Side chains at the interface of a minibinder and adenosylcobinamide kinase

A phenylalanine in an acidic surface loop is the most distinctive residue of this site on adenosylcobinamide kinase from Thermodesulfobacteriota. An 80-residue minibinder is modelled against it and the surrounding surface. All structures and binding outcomes described here come from prediction, and none has been measured.

Target sequence: MEEKTKPLTSKIFVLGGIKSGKSRFALKLAEKFPAPRLFVATAEAFDEEMARKIKAHQRERDESWQTIEAPVELPEALRDLPKKAGVCLIDCLTVWLGNLWYYQKDAHSYVEKFLGGLAEAKIPIIVVSNEIGFAPLPGERVSRDFAEKLGILNQRVAALCDEVYLLVAGCPLKLK

Starting binder sequence: QMPKGGTPEERAQLERMRARFQRALERRLARARSERSLRKLSRVRSQLRDLLAHGTVREALGFIVAMIYAPGISAEELAQ

The predicted pose of the binder on its target:
């Protein structure tokens, strides 16, 4: 009897600071996978300036991309991904975690569901997040509640991923 | 009013960051042009006010940091 190979599912994590080029790099990585491609957007416009930035980012993606908006319900969106998509790019966990606080969700429960979904994903997934340990708020090293929660989330995501990149000044450093 | 708890360092950090964040938030509110933007930004103001009155220092600081990343209030805006 012929032994069947397991489906190939790649999980790639892209980290960087503000203006590090992490989103552009992640987009380039995703474009190496076949169409159709899924973009899961966690950003939600709080004002007109943010709305313009979101639209500008959308114009950088061509017709091979489908955008799924998941500012809060990222675990559900991840669970329900179409199986025939060549790749899913999630941008980003930092904004998503902030949204959970804004909407007063149980962040622990949401993070656990997200990690479960990521581990079980059936298509290639690229995840973008901020590394804020190297780019903290000016003069502030003792307030860590959000930064610690994000740092722990990033560690757990990295552990599940096959590849991890750190973007510094537009330059990728492959960490695993 | 200073919320409960926190180390002396955390309390000092909250005093510094609170004023800067509130100024940046008020500037965003003054520029908002839609009912949705006004509602979302006003909710941030209300939630911070509630945490300052009834929460802890860590909760208030954590919320400020989270809102910097979620609504995209830049470090540059906070410096003003």
């Amino acid at each position: 009897m012929e032994e069947k190979t397991k489906p190939l599912t790649s999980k790639i994590f892209v980290l960087g600071g503000i203006k590090s080029g992490k989103s552009r790099f992640a987009l380039k990585l995703a474009e190496k996978f076949p169409a159709p491609r899924l973009f899961v957007a966690t950003a939600e416009a709080f004002d007109e300036e943010m709305a313009r930035k979101i639209k500008a980012h959308q114009r950088e993606r061509d017709e091979s991309w489908q955008t799924i908006e998941a500012p809060v319900e990222l675990p559900e969106a991840l669970r329900d991904l179409p199986k025939k998509a060549g790749v899913c790019l999630i941008d980003c966990l930092t904004v998503w975690l902030g949204n959970l606080w804004y909407y007063q969700k149980d962040a622990h429960s949401y993070v656990e569901k997200f990690l479960g979904g990521l581990a079980e994903a059936k298509i290639p997934i690229i995840v973008v997040s901020n590394e804020i340990g190297f780019a903290p708020l000016p003069g502030e090293r003792v307030s860590r509640d959000f930064a610690e929660k994000l740092g722990i989330l990033n560690q757990r995501v990295a552990a599940l991923c096959d590849e991890v990149y750190l973007l510094v000044a537009g330059c990728p450093l492959k960490l695993k | 009013q200073m919320p409960k708890g926190g180390t002396p360092e955390e309390r000092a950090q909250l005093e510094r960051m609170r004023a800067r964040f509130q100024r940046a938030l008020e500037r965003r509110l003054a520029r908002a042009r839609s009912e949705r933007s006004l509602r979302k930004l006003s909710r941030v103001r209300s939630q911070l006010r509630d945490l300052l009155a009834h929460g802890t220092v860590r909760e208030a600081l954590g919320f400020i940091v989270a809102m910097i990343y979620a609504p995209g209030i830049s470090a540059e805006e906070l410096a003003q």

The phenylalanine is F46, flanked in the target by E44, D47, E48 and E49. The binder's second helix lies against this loop and against target Y102, while its third helix reaches a largely nonpolar surface that includes W101, I132, L137 and F146. Each round tests a mutation in the working design, the best binder found up to that point.

Round 1 tests R58E in the binder's third helix, where the arginine only grazes target D145. Predicted affinity is essentially unchanged, and the mutation is set aside. The glutamate packs on D145, bringing like charges together. That the reversal costs so little suggests a peripheral position, perhaps one where solvent screens the charge.

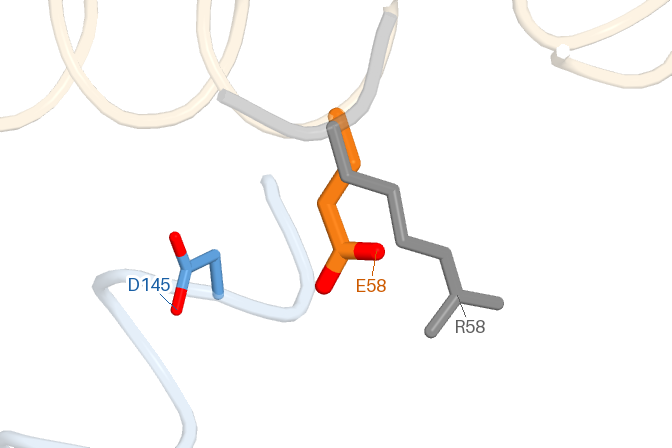
R58E beside target D145, with the old side chain in gray, the new one in orange and target residues in blue. These views use one predicted model apiece and draw its polar contacts as dashes; the description keeps to bonds found in a majority of the models.

In round 2, S34N alters the loop between the binder's first two helices, where the serine makes a backbone hydrogen bond to target E48. Predicted affinity decreases, so serine stays. The variant cannot be placed on the target with confidence. Asparagine has the same backbone groups, so its greater size or different conformational preferences may be disturbing the loop.

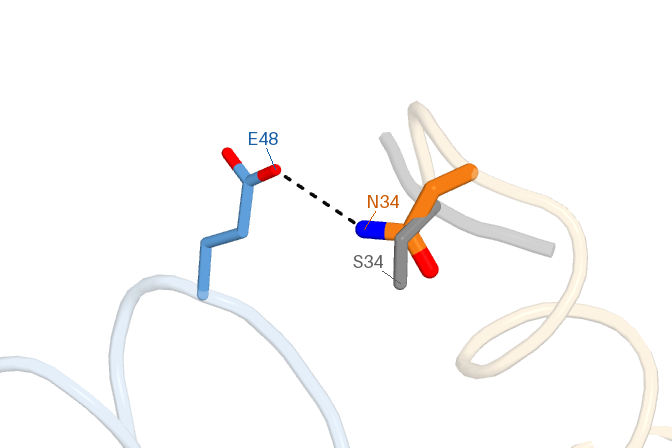
S34N with target E48.

Round 3 introduces R43W in the second helix. The arginine packs on target Y102 and hydrogen bonds to its backbone. A large decrease in predicted affinity follows, and R43 is retained. No reliable bound structure emerges, but a rigid indole probably cannot both lie along the tyrosine and reach its backbone as the flexible arginine does.

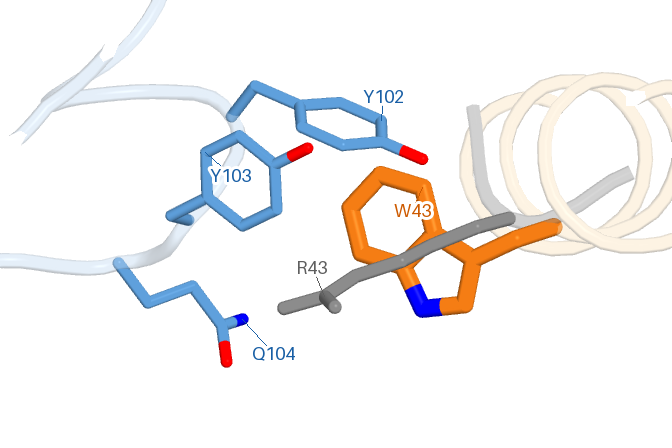
R43W with target Y102, Y103 and Q104.

The mutation in round 4 is A70F, at a third-helix alanine that rests on target G98. Predicted affinity decreases sharply, and the alanine is kept. The model leaves the binding arrangement unresolved. Glycine lets a neighboring helix approach closely, and a gap that suits a methyl group is unlikely to hold a phenyl ring.

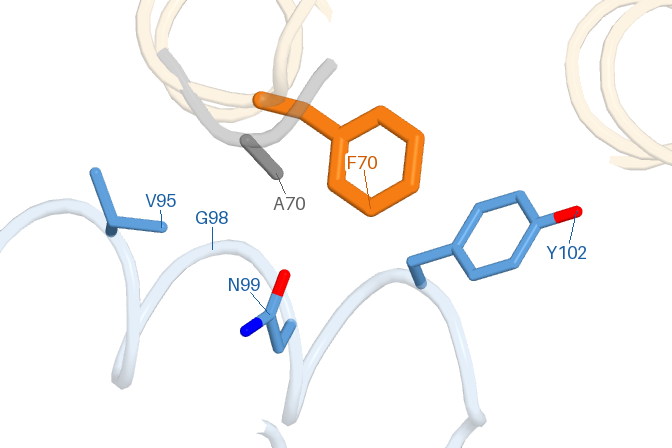
A70F with target V95, G98, N99 and Y102.

Binder L41, in the second helix, packs on target F46, and round 5 makes the mutation L41E. With a decrease in predicted affinity, it is not adopted. The variant's placement is uncertain. A carboxylate would plausibly make a poor cover for an aromatic ring, especially in a loop that is already negatively charged.

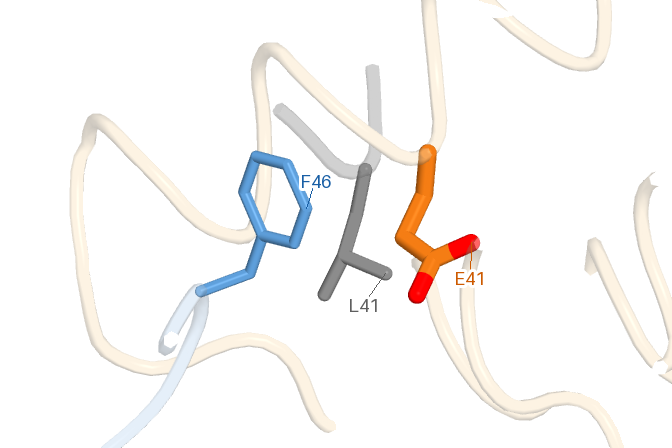
L41E with target F46.

Round 6 moves to the first helix with R28Y, replacing an arginine that packs on target D47 and forms a salt bridge with it. Predicted affinity decreases steeply, leaving the working design as it was. There is no trustworthy complex to inspect. Tyrosine cannot supply a positive charge to the acidic loop, which is the simplest explanation, although its shape may also contribute.

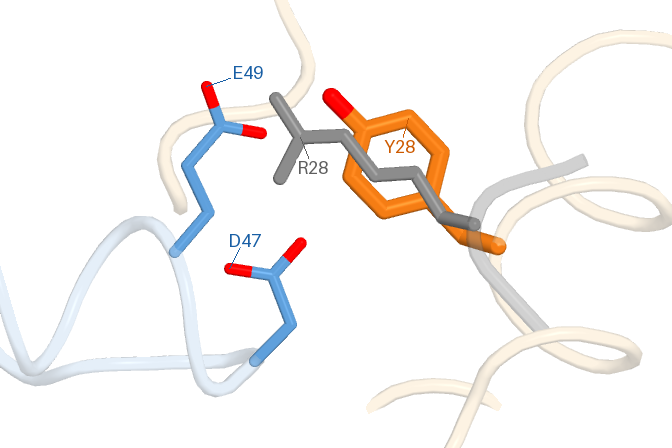
R28Y with target D47 and E49.

In round 7, P71M replaces a third-helix proline that packs on target F46. The result is a large increase in predicted affinity, and this variant becomes the working design. Methionine also packs on F46, and the neighboring binder residue A70 now touches the ring too. A longer, flexible nonpolar side chain probably fits around the phenylalanine more closely, and removing proline may also let the helix settle.

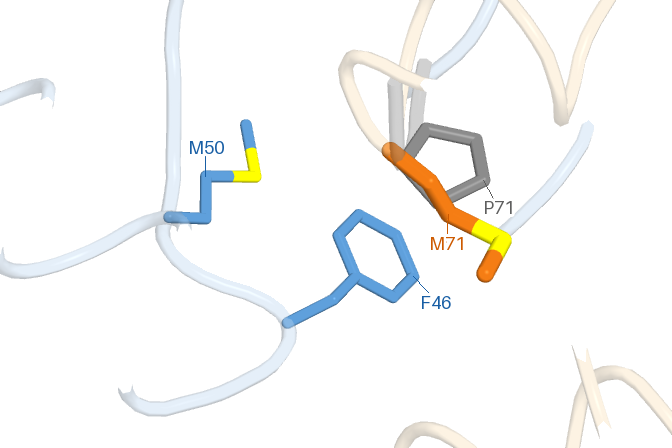
P71M with target F46 and M50.

Round 8 tests V65D in the same helix, where the valine of the working design packs on target F146. Predicted affinity increases, and the mutation is carried forward alongside M71. The aspartate keeps the F146 contact, packs on L137 and S143, and hydrogen bonds to the S143 backbone, while binder Q13 stops packing on target E140. A charge is usually costly near nonpolar residues, but this one appears to be compensated by a backbone partner that valine's side chain cannot bond to.

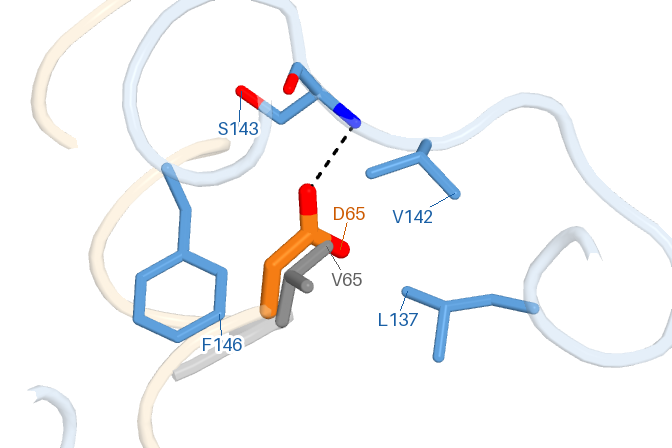
V65D with target L137, V142, S143 and F146.

Round 9 exchanges isomers with I68L, at a third-helix residue that packs on target L137. There is no appreciable change in predicted affinity, and isoleucine remains. Leucine makes no persistent target contact, and binder K40 stops packing on target E44. The I68 contact therefore seems to contribute little, perhaps because binder D65 and Y69 also cover L137.

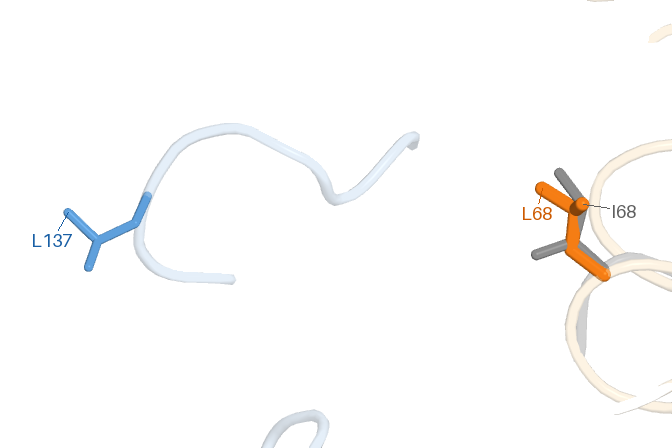
I68L with target L137.

Round 10 makes the mutation K40I in the second helix. The lysine packs on target E44, F46 and Y102, forms a salt bridge with E44, makes a backbone hydrogen bond to Y102 and hydrogen bonds to Y103. Predicted affinity decreases, and lysine is kept. Isoleucine still packs on F46 and Y102 but loses the polar interactions. Elsewhere, binder S37 packs on target D47, and binder R28 pairs with E49 while approaching the like-charged K53. Nonpolar packing alone appears insufficient to replace a charged tip.

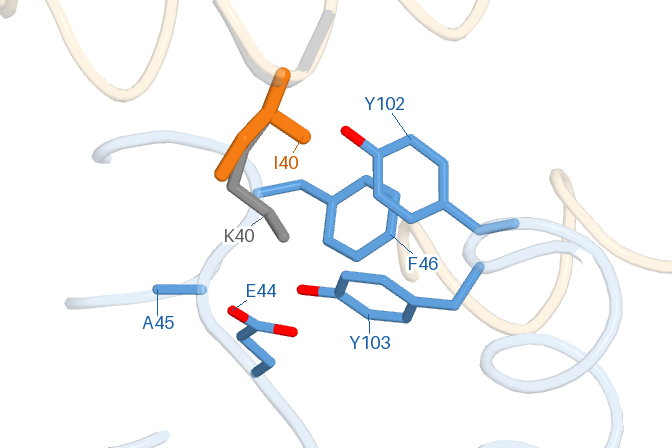
K40I with target E44, A45, F46, Y102 and Y103.

In round 11, M67W replaces a third-helix methionine that packs on target Y102. Predicted affinity decreases greatly, so the working design stands. The prediction fails to settle on a dependable complex. Tryptophan is likely too broad and rigid for a space that methionine can bend to fit.

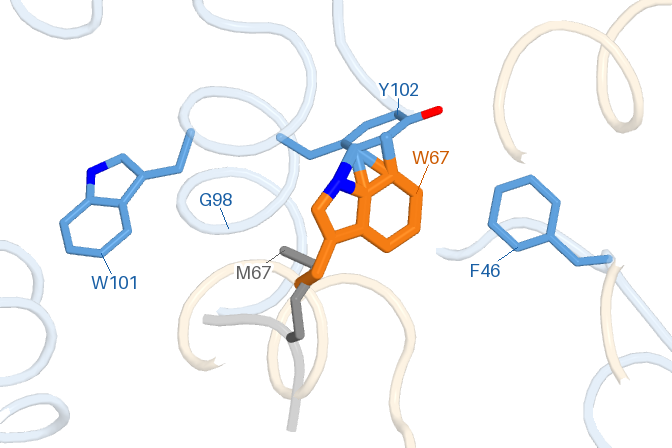
M67W with target F46, G98, W101 and Y102.

Round 12 tests S74T at a binder loop residue with no lasting target contact. Predicted affinity holds level, and the mutation is dropped. Threonine makes no lasting contact either, as might be expected of a small change outside the interface.

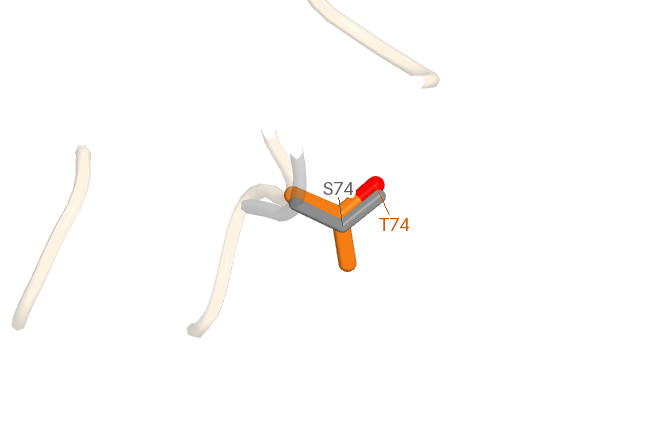
S74T, with no target residue close enough to be drawn.

Round 13 reverses a second-helix charge with R36E, where the arginine forms a salt bridge with target E44. Predicted affinity stays about the same, and arginine is left in place. The glutamate has no steady partner on the target. Binder K40 trades its hydrogen bond to Y103 for one to the A45 backbone, and binder R58 loses a salt bridge it has been making with target E148. The R36 bridge seems dispensable, possibly because K40 also pairs with E44.

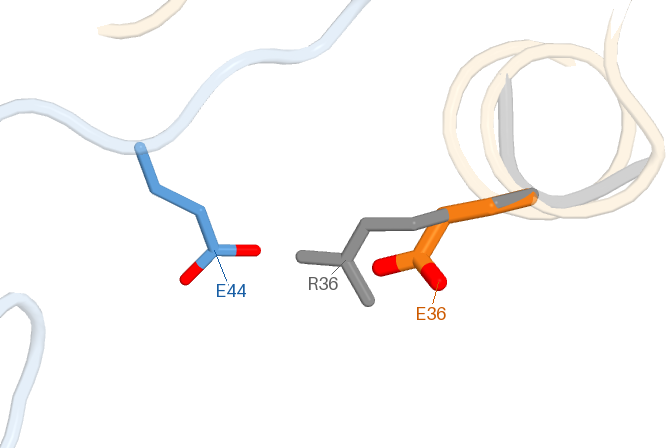
R36E with target E44.

Round 14 tests R36A, shortening the same arginine that pairs with target E44. Again predicted affinity hardly moves, and the working design is unaltered. Alanine makes no steady target contact. Since both removal and reversal of the charge are tolerated, this salt bridge probably adds little.

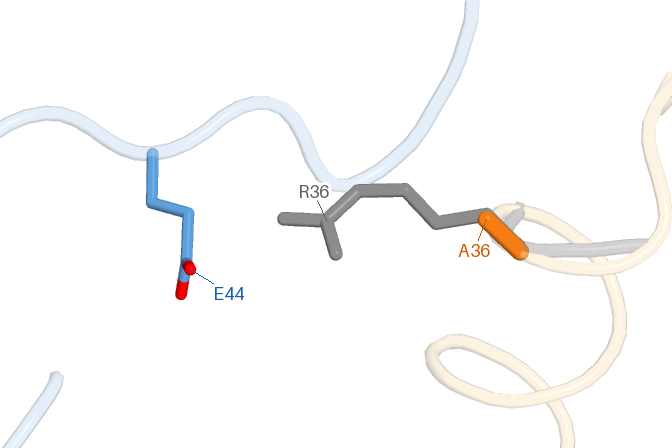
R36A with target E44.

Round 15 returns to the lysine that links target E44, F46, Y102 and Y103, this time with K40W. The decrease in predicted affinity is large, and the mutation is rejected. Tryptophan packs on F46 and Y102, keeps the backbone hydrogen bond to Y102 and hydrogen bonds to E44, but the salt bridge and the Y103 bond are gone. Binder S34 loses its hydrogen bonds to E48 and V44 leaves F46, while S37 gains contacts with F46 and D47 and R28 nears target K53. Both replacements at position 40 lack the positive charge, and the bulk of tryptophan may additionally displace its neighbors.

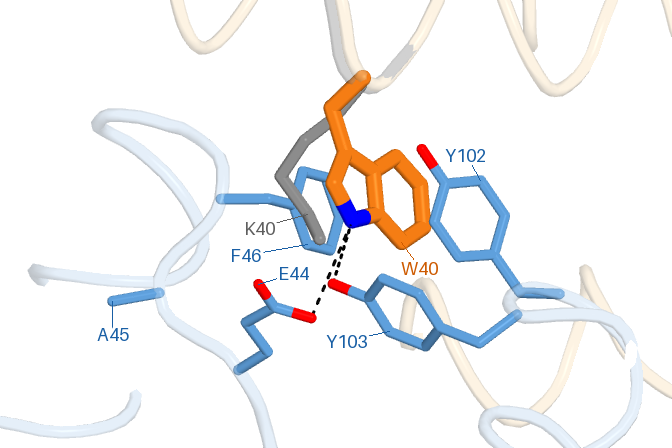
K40W with target E44, A45, F46, Y102 and Y103.

The best design overall carries P71M and V65D. Its predicted affinity is far higher than that of the starting binder, and its interface is modelled with confidence.

Final binder sequence: QMPKGGTPEERAQLERMRARFQRALERRLARARSERSLRKLSRVRSQLRDLLAHGTVREALGFIDAMIYAMGISAEELAQ

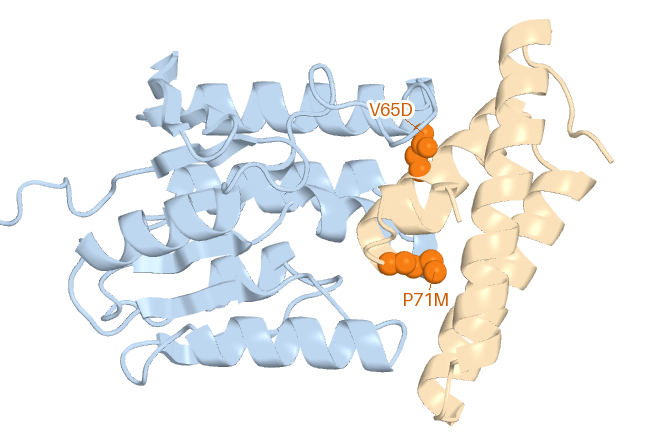
The final complex, with the target in pale blue, the binder in pale orange and the side chains that differ from the start as orange spheres.

The predictions favor a binder that surrounds target F46 with nonpolar side chains, notably leucine at 41 and methionine at 71, and keeps a small residue at 70 against G98. Around target Y102 they favor the flexible R43 and M67. The acidic loop is best met by R28 opposite D47, K40 opposite E44 and serine at 34 beside E48, while aspartate at 65 suits the backbone of target S143. Binder positions 36, 58, 68 and 74 tolerate the changes tried. The models argue against an acid at 41, loss of the positive charge at 28 or 40, and bulky aromatic residues at 28, 40, 43, 67 or 70.